Side chain by side chain: a minibinder for a Halomicrobium cupin

The target, a Cupin 2 conserved barrel domain protein from Halomicrobium: MDDRIVDSDSLDWEAHDHGDRAFRGRRFTRASAASELGCSLYEIEPGKRGWPAHYHEGNEEAMFVLDGSATLWLGGDREERDLEAGDFAVFPRGEDGQHELEAGPDGLRYLAMSTMYDPDITVYPDNDAVGVFAGSPPGGDESERRLSKYLDADAEVPYWDGGDGGSQREE

The starting design, a 71-residue minibinder: SKAMKLIEVIFAEASPGFKSARENVLEVLLRDAPNAGDPETQAKIRRVLELMAAGDNSSAYKLAMEILEEP

Folding the sequences together gives this model.
Amino acid sequence: MDDRIVDSDSLDWEAHDHGDRAFRGRRFTRASAASELGCSLYEIEPGKRGWPAHYHEGNEEAMFVLDGSATLWLGGDREERDLEAGDFAVFPRGEDGQHELEAGPDGLRYLAMSTMYDPDITVYPDNDAVGVFAGSPPGGDESERRLSKYLDADAEVPYWDGGDGGSQREE
Amino acid sequence: SKAMKLIEVIFAEASPGFKSARENVLEVLLRDAPNAGDPETQAKIRRVLELMAAGDNSSAYKLAMEILEEP
């Protein structure tokens, strides 16, 4: 078996069906010899949403529409854009790369791409959450991950007060 | 609601069946479920993890939300 070449039909679909979100993916990077490039095939069901609105601090993402259509909300201002087959969108590091997709009436099939820098932080503004990852970034090999946490964005602790007393409970 | 928002992120981002995903979900449910100390709720939490391990994340998600919504 030559792990530099992957037949996408040889991979199982990883399905996510949660509320208004229904999508599935095939992750090429971790099924292959790739180490610096993130790449996955995704499909979003008609009228459903994909990933929660998010951006990365450590990695750039992009997508290419293979089939169907979508509404994209892009950046911190959530500018609405229509996507169709043949469109390429890039999501820079930081809030300008914030994105969320809703598939059109015929669904959406797209290629998702990224850099694979380690460590990484993901920010989910609608969820007041952050993800923190070290050892392997999102989309990478989870067995290599030394840190993999999803935290409330306001779960702060005082730098100088890790002892007892009247310290506020951490969340 | 915070816990529900966080569970949404974990289920959207995590690979089905992976140990780290189950650990993150378990931590949230034990911390934030209203009835986390109740044996019936603990059984439901174990069921969430079993469903995740079996790759049935849709059922796992629904049950996790029910646990967090208990009075």
């Amino acid at each position: 078996m030559d792990d530099r070449i992957v037949d996408s039909d040889s991979l199982d679909w990883e399905a996510h069906d949660h509320g208004d979100r229904a999508f599935r993916g095939r992750r090429f990077t971790r099924a292959s010899a790739a180490s610096e490039l993130g790449c996955s095939l995704y499909e979003i069901e008609p009228g459903k949403r994909g990933w929660p609105a998010h951006y990365h601090e450590g990695n750039e993402e992009a997508m290419f529409v293979l089939d169907g259509s979508a509404t994209l909300w892009l950046g911190g201002d959530r500018e609405e854009r229509d996507l169709e087959a043949g469109d390429f969108a890039v999501f820079p590091r930081g809030e300008d790369g914030q994105h969320e997709l809703e598939a059109g009436p015929d669904g959406l099939r797209y290629l998702a791409m990224s850099t694979m820098y380690d460590p990484d932080i993901t920010v989910y503004p609608d969820n007041d959450a952050v993800g923190v990852f070290a050892g392997s970034p999102p989309g990478g090999d989870e067995s290599e991950r030394r840190l993999s946490k999803y935290l409330d964005a306001d779960a702060e602790v005082p730098y100088w007060d890790g002892g007892d007393g009247g310290s506020q409970r951490e969340e | 609601s915070k816990a529900m928002k966080l569970i949404e992120v974990i289920f959207a981002e995590a690979s089905p069946g992976f140990k780290s995903a189950r650990e993150n979900v378990l931590e949230v449910l034990l911390r934030d479920a209203p009835n986390a100390g109740d044996p019936e709720t603990q059984a439901k939490i174990r069921r969430v993890l079993e469903l995740m391990a079996a790759g049935d994340n849709s059922s796992a998600y629904k049950l996790a939300m029910e646990i967090l919504e208990e009075p």

The site lies mostly on the target's strands. The binder's first helix crosses a patch formed by target Trp51, Pro52, Tyr124, Tyr150 and Leu151. Its beginning sits near the target's acidic Asp128, Asp152 and Asp154, and its end meets target His16 and His18. The second helix reaches target Glu142, Ser148 and Lys149.

Every structure here is a prediction, and every binding outcome is computed from those structures, with nothing measured. Each candidate is compared with the template, the best design up to that point.

1. N24L replaces a second-helix asparagine that hydrogen-bonds to the backbone of target Ser148. Predicted affinity falls sharply, and the binder can no longer be placed reliably. Leucine's side chain cannot hydrogen-bond, so it may leave that backbone without a partner.

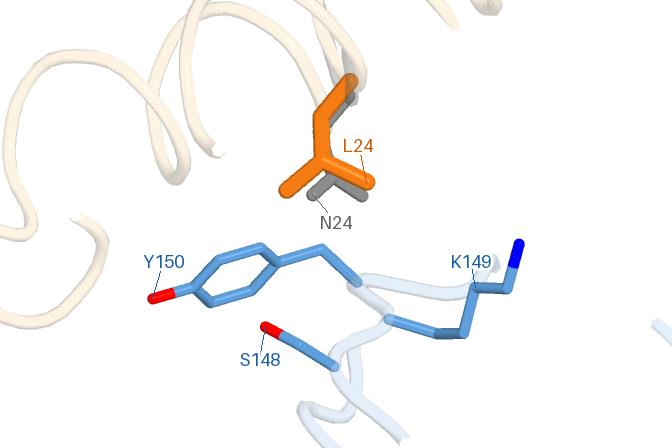
N24L beside target Ser148, Lys149 and Tyr150, with the old side chain in gray, the new one in orange and target residues in blue. Only one of the repeated predictions is pictured each time, with dashes for its possible hydrogen bonds; the text counts only contacts that most of the models share.

2. A14R puts arginine in the loop after the first helix, where alanine only grazes target His16. This candidate is expected to be a much weaker binder. No dependable complex emerges, so the cause is uncertain, though the loop may lack room for a long, charged side chain.

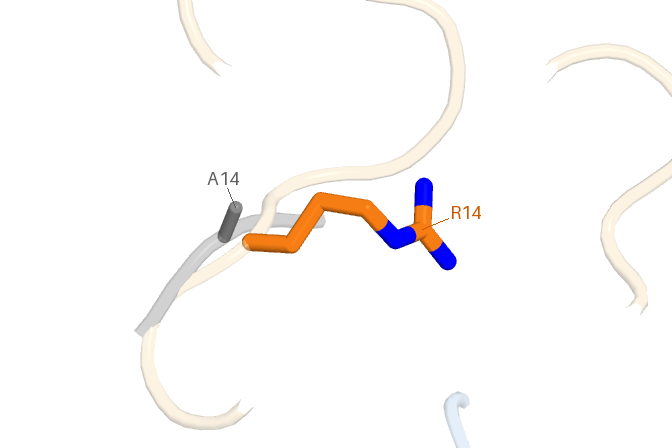
A14R, with no target residue near enough to draw.

3. E8D/E13D/N24T alters three polar positions. Binder Glu8 forms a salt bridge with target Arg21 and a hydrogen bond with Asn127. Binder Glu13 rests against target Trp51, Tyr124 and Tyr150 and hydrogen-bonds to Tyr124, while binder Asn24 bonds to target Ser148. The combination ranks worse. Asp8 keeps its partners, but Asp13 reaches only Tyr150, Thr24 loses the backbone bond, and binder Ser20 loses its bond to target Glu142. Shorter reach at 13 or the lost bond at 24 could be responsible.

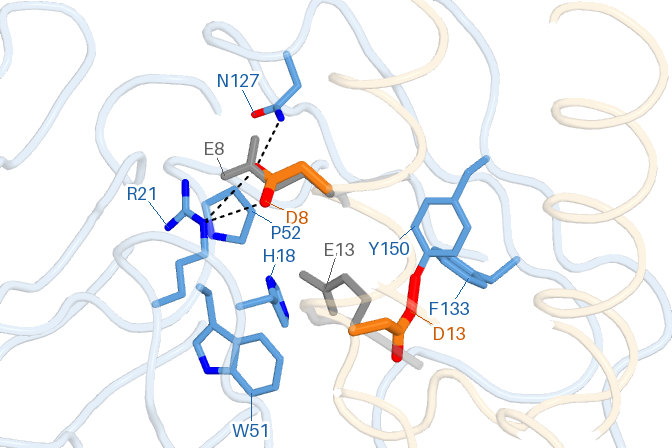
E13D and E8D among target residues including Arg21, Trp51, Asn127 and Tyr150.

4. K2L/K5L/R31K changes binder Lys2, Lys5 and Arg31, which form salt bridges with target Asp154, Asp128 and Asp152, respectively. The set is computed to be highly unfavorable, and its position on the target is uncertain. Removing positive charge beside the acidic cluster is a plausible cause, although no single replacement can be blamed.

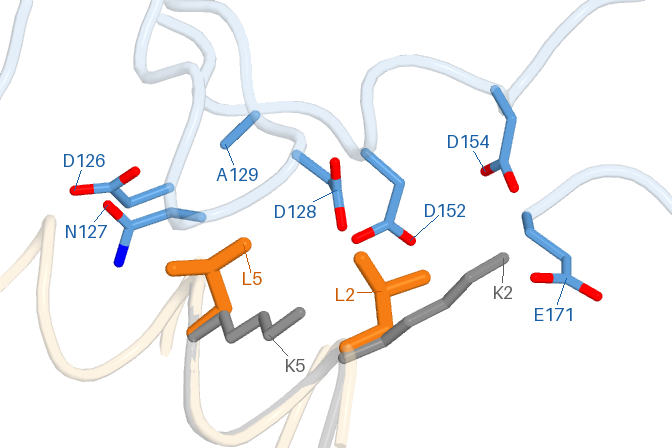
K2L and K5L, laid onto the earlier design's pose, near target Asp128, Asp152 and Asp154.

5. F11Y adds a hydroxyl to binder Phe11, which leans on target His18 and makes a backbone hydrogen bond to His16. It is predicted to diminish binding greatly. There is no trustworthy structure to show why, but the hydroxyl may be hard to accommodate where the ring sits.

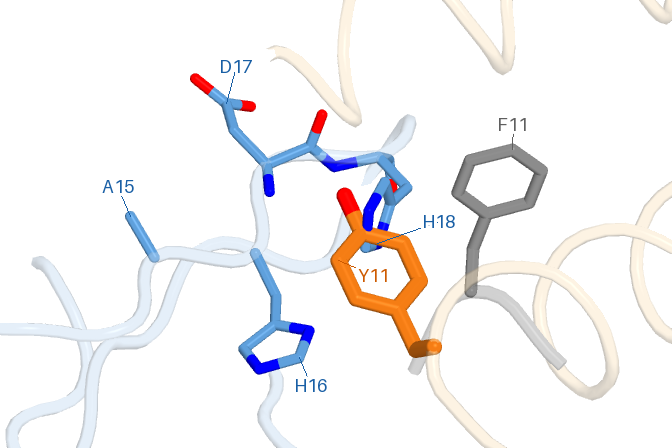
F11Y, laid onto the earlier design's pose, beside target Ala15, His16, Asp17 and His18.

6. K5N replaces the binder lysine that pairs with target Asp128 and lies against Asn127. Predicted affinity rises, and this becomes the template. Asn5 keeps both the packing and the backbone hydrogen bond to Asn127 while giving up the salt bridge. That bridge appears dispensable, but the contacts do not explain the gain.

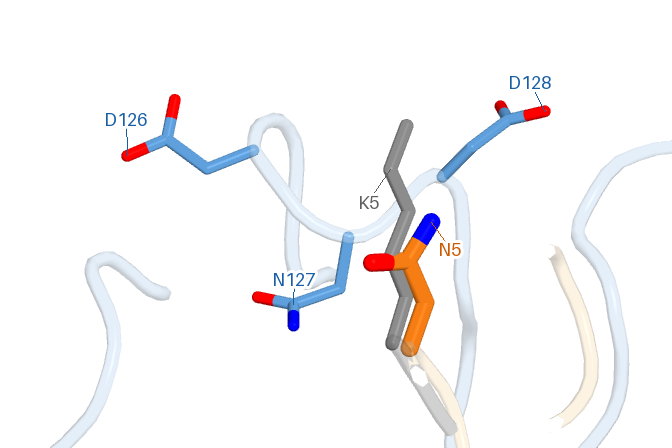
K5N next to target Asp126, Asn127 and Asp128.

7. A12L enlarges a first-helix alanine that sits against target Pro52. The replacement is computed to be unfavorable. Leucine touches target His16, His18, Phe23 and Trp51 as well as Pro52, yet binder Phe11 loses its backbone bond to His16, binder Ser15 its bond to target Glu14, and binder Phe18 its contact with target Arg30. The added bulk probably shifts the helix end and the following loop.

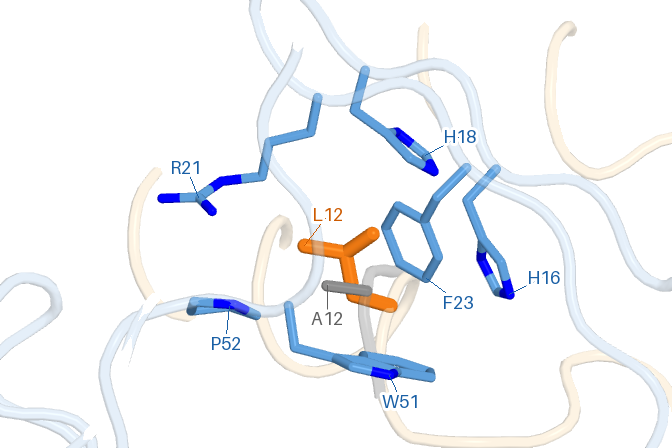
A12L amid target His16, His18, Arg21, Phe23, Trp51 and Pro52.

8. E13N puts a shorter, neutral amide in place of the binder glutamate lying against target Trp51, Tyr124 and Tyr150. The candidate ranks about level, so the template stays. Asn13 still contacts Trp51 and Tyr150 and hydrogen-bonds to Tyr124, while a few contacts elsewhere come and go. A negative charge seems unnecessary here.

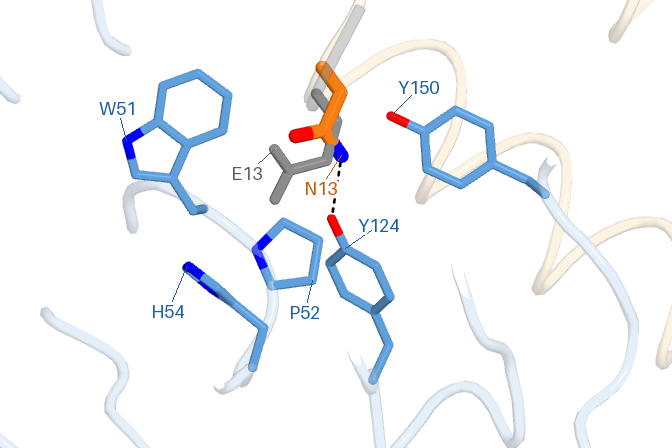
E13N with target Trp51, Pro52, His54, Tyr124 and Tyr150.

9. E27W exchanges the second-helix glutamate that pairs with target Lys149 for tryptophan. A weaker binder is expected. The new ring only brushes target Tyr150, so the design apparently gives up a salt bridge for little packing in return.

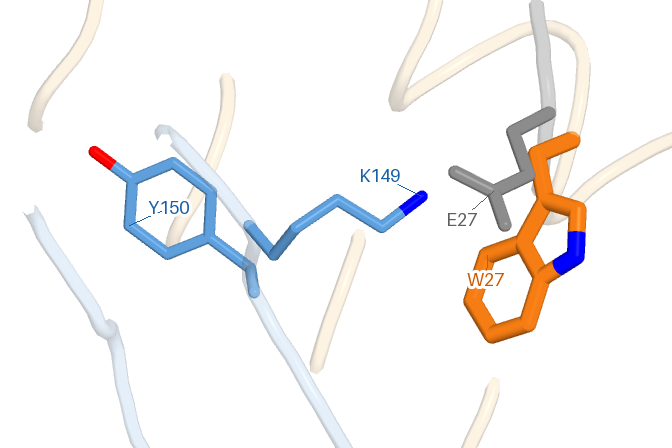
E27W near target Lys149 and Tyr150.

10. N5K/F18D/R31A restores lysine at binder position 5, beside target Asn127. It also replaces binder Phe18, a loop residue resting on target Arg30 and Glu142, and binder Arg31, which pairs with target Asp152. Together they are predicted to boost binding, and all three enter the template. Lys5 regains its bridge to target Asp128, Ala31 has no lasting contact, and Asp18 sits near the like-charged Glu142, which would ordinarily repel it. The benefit may be indirect: binder Lys2 now pairs with Asp152, binder Ala12 gains a backbone bond to target His16, and binder Pro16 meets target Glu14. The individual contributions cannot be separated.

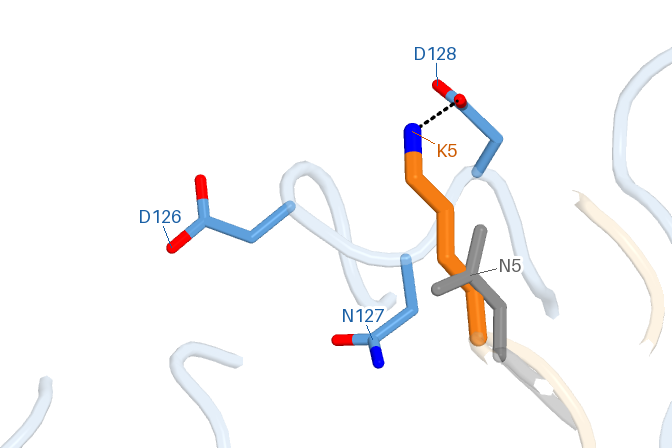
N5K beside target Asp126, Asn127 and Asp128.

11. E13N is applied to this template, where binder Glu13 still lies against target Trp51, Tyr124 and Tyr150 and bonds to Tyr124. The candidate ranks better and is carried forward. Asn13 now hydrogen-bonds to each of those aromatic residues. Binder Lys2 gains a bridge to target Asp128 and binder Glu8 meets target Pro52, though binder Asn24 loses its bond to target Ser148. An amide can both donate and accept hydrogen bonds, which may suit this pocket. Given the level result in candidate 8, its advantage seems to depend on the rest of the binder.

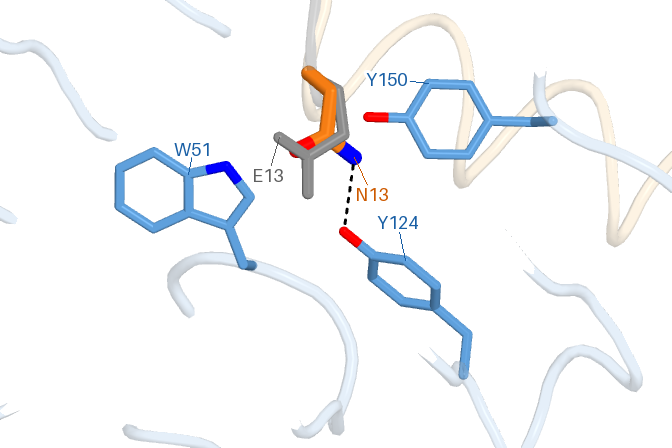
E13N with target Trp51, Tyr124 and Tyr150.

12. M4K changes a first-helix methionine that has no consistent contact with the target. Predicted affinity holds steady, and the template is kept. Lysine finds no partner either, which probably explains the indifference.

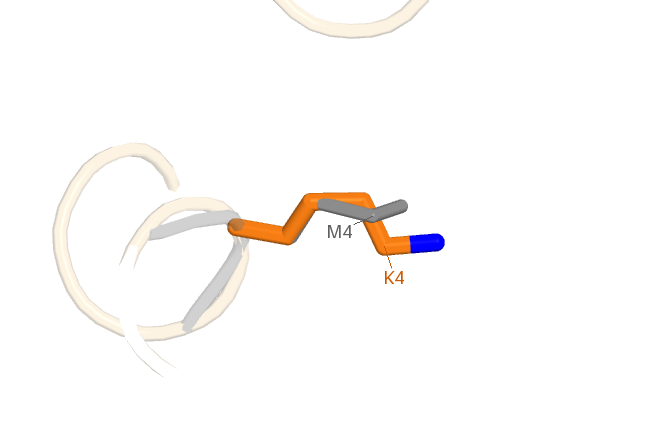
M4K, with no target residue close enough to show.

13. V9M lengthens the binder valine nestled against target Tyr124, Asn127 and Tyr150. The candidate ranks far worse. Methionine touches the same residues, but binder Lys2 loses its bridge to target Asp128, and binder Glu8 loses its contacts with target Pro52 and Asn127. The space likely fits a compact side chain, and a longer one unsettles the helix around it.

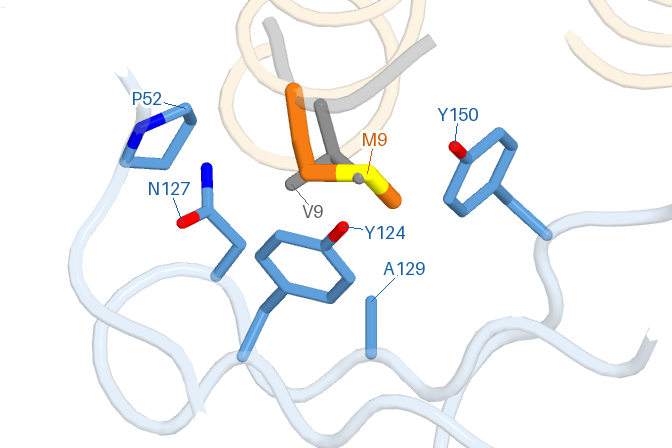
V9M among target Pro52, Tyr124, Asn127, Ala129 and Tyr150.

14. N57H replaces a fourth-helix asparagine that just skims target His18. The change is computed to be roughly neutral and is not retained. Histidine makes equally slight contact, and binder Ser58 loses its bond to the backbone of target Asp17, suggesting some tolerance at this edge.

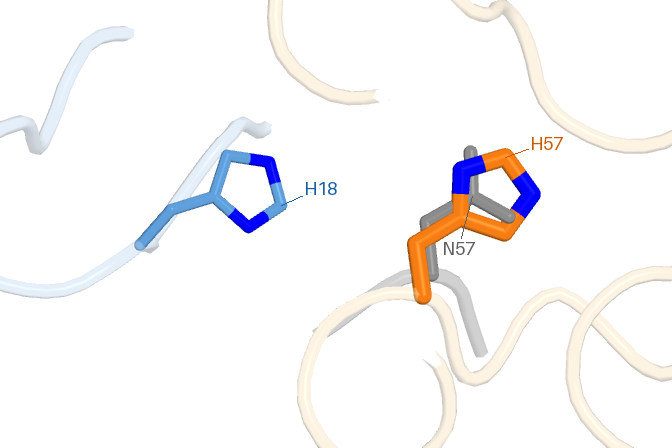
N57H beside target His18.

15. K2R substitutes arginine for the binder lysine that bridges to target Asp128, Asp152 and Asp154. Predicted binding is essentially unchanged, so lysine stays. Arginine keeps those salt bridges and adds some packing, which suggests that the charge matters more than which residue supplies it.

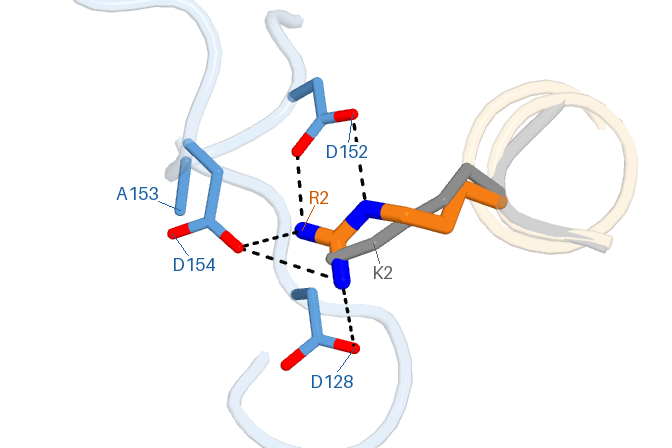
K2R with target Asp128, Asp152, Ala153 and Asp154.

16. L6A trims the binder leucine that rests on target Tyr150 and Leu151. Predicted affinity falls steeply. Alanine maintains neither contact, and binder Asn13 loses its bond to target Trp51. Leucine probably buries a nonpolar surface that helps hold the helix in place.

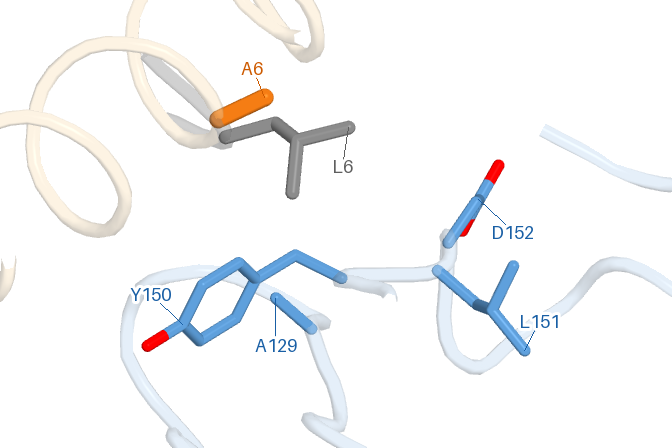
L6A near target Ala129, Tyr150, Leu151 and Asp152.

The best design overall is candidate 11. It differs from the start by E13N/F18D/R31A, has a confidently predicted interface, and is expected to be a much stronger binder than the starting design.

Its sequence: SKAMKLIEVIFANASPGDKSARENVLEVLLADAPNAGDPETQAKIRRVLELMAAGDNSSAYKLAMEILEEP

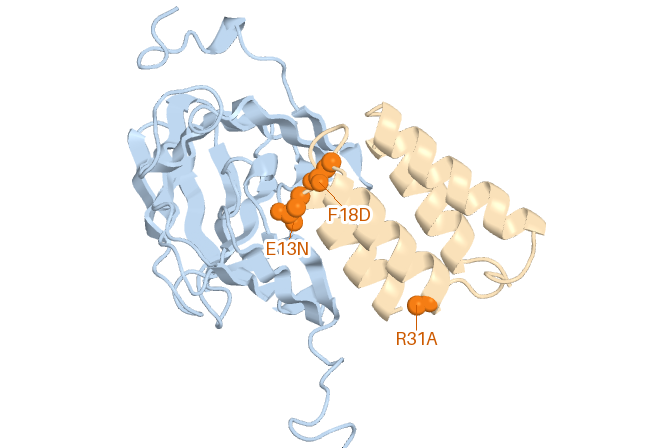
The final complex, with the target in pale blue, the binder in pale orange and the side chains that differ from the start as orange spheres.

The predictions favor a binder whose first helix carries the interface and fits it closely. That means leucine at 6 to reach target Tyr150 and Leu151, compact valine at 9, phenylalanine at 11 against target His18, and small alanines at 12 and 14. Position 13 suits a polar side chain that reaches target Trp51, Tyr124 and Tyr150, with asparagine matching or beating glutamate depending on its surroundings.

Around that core, the predictions favor a positive charge at binder position 2 facing the target's aspartates, asparagine at 24 to bond with the target backbone, and glutamate at 27 opposite target Lys149. Position 5 accepts lysine or asparagine, and positions 4 and 57 tolerate the replacements tried. Binder Asp18 and Ala31 are supported only as a pair. The changes to avoid are added bulk at 9, 11, 12 or 14, a small side chain at 6, and nonpolar replacements for the polar residues that pair with the rim of the site.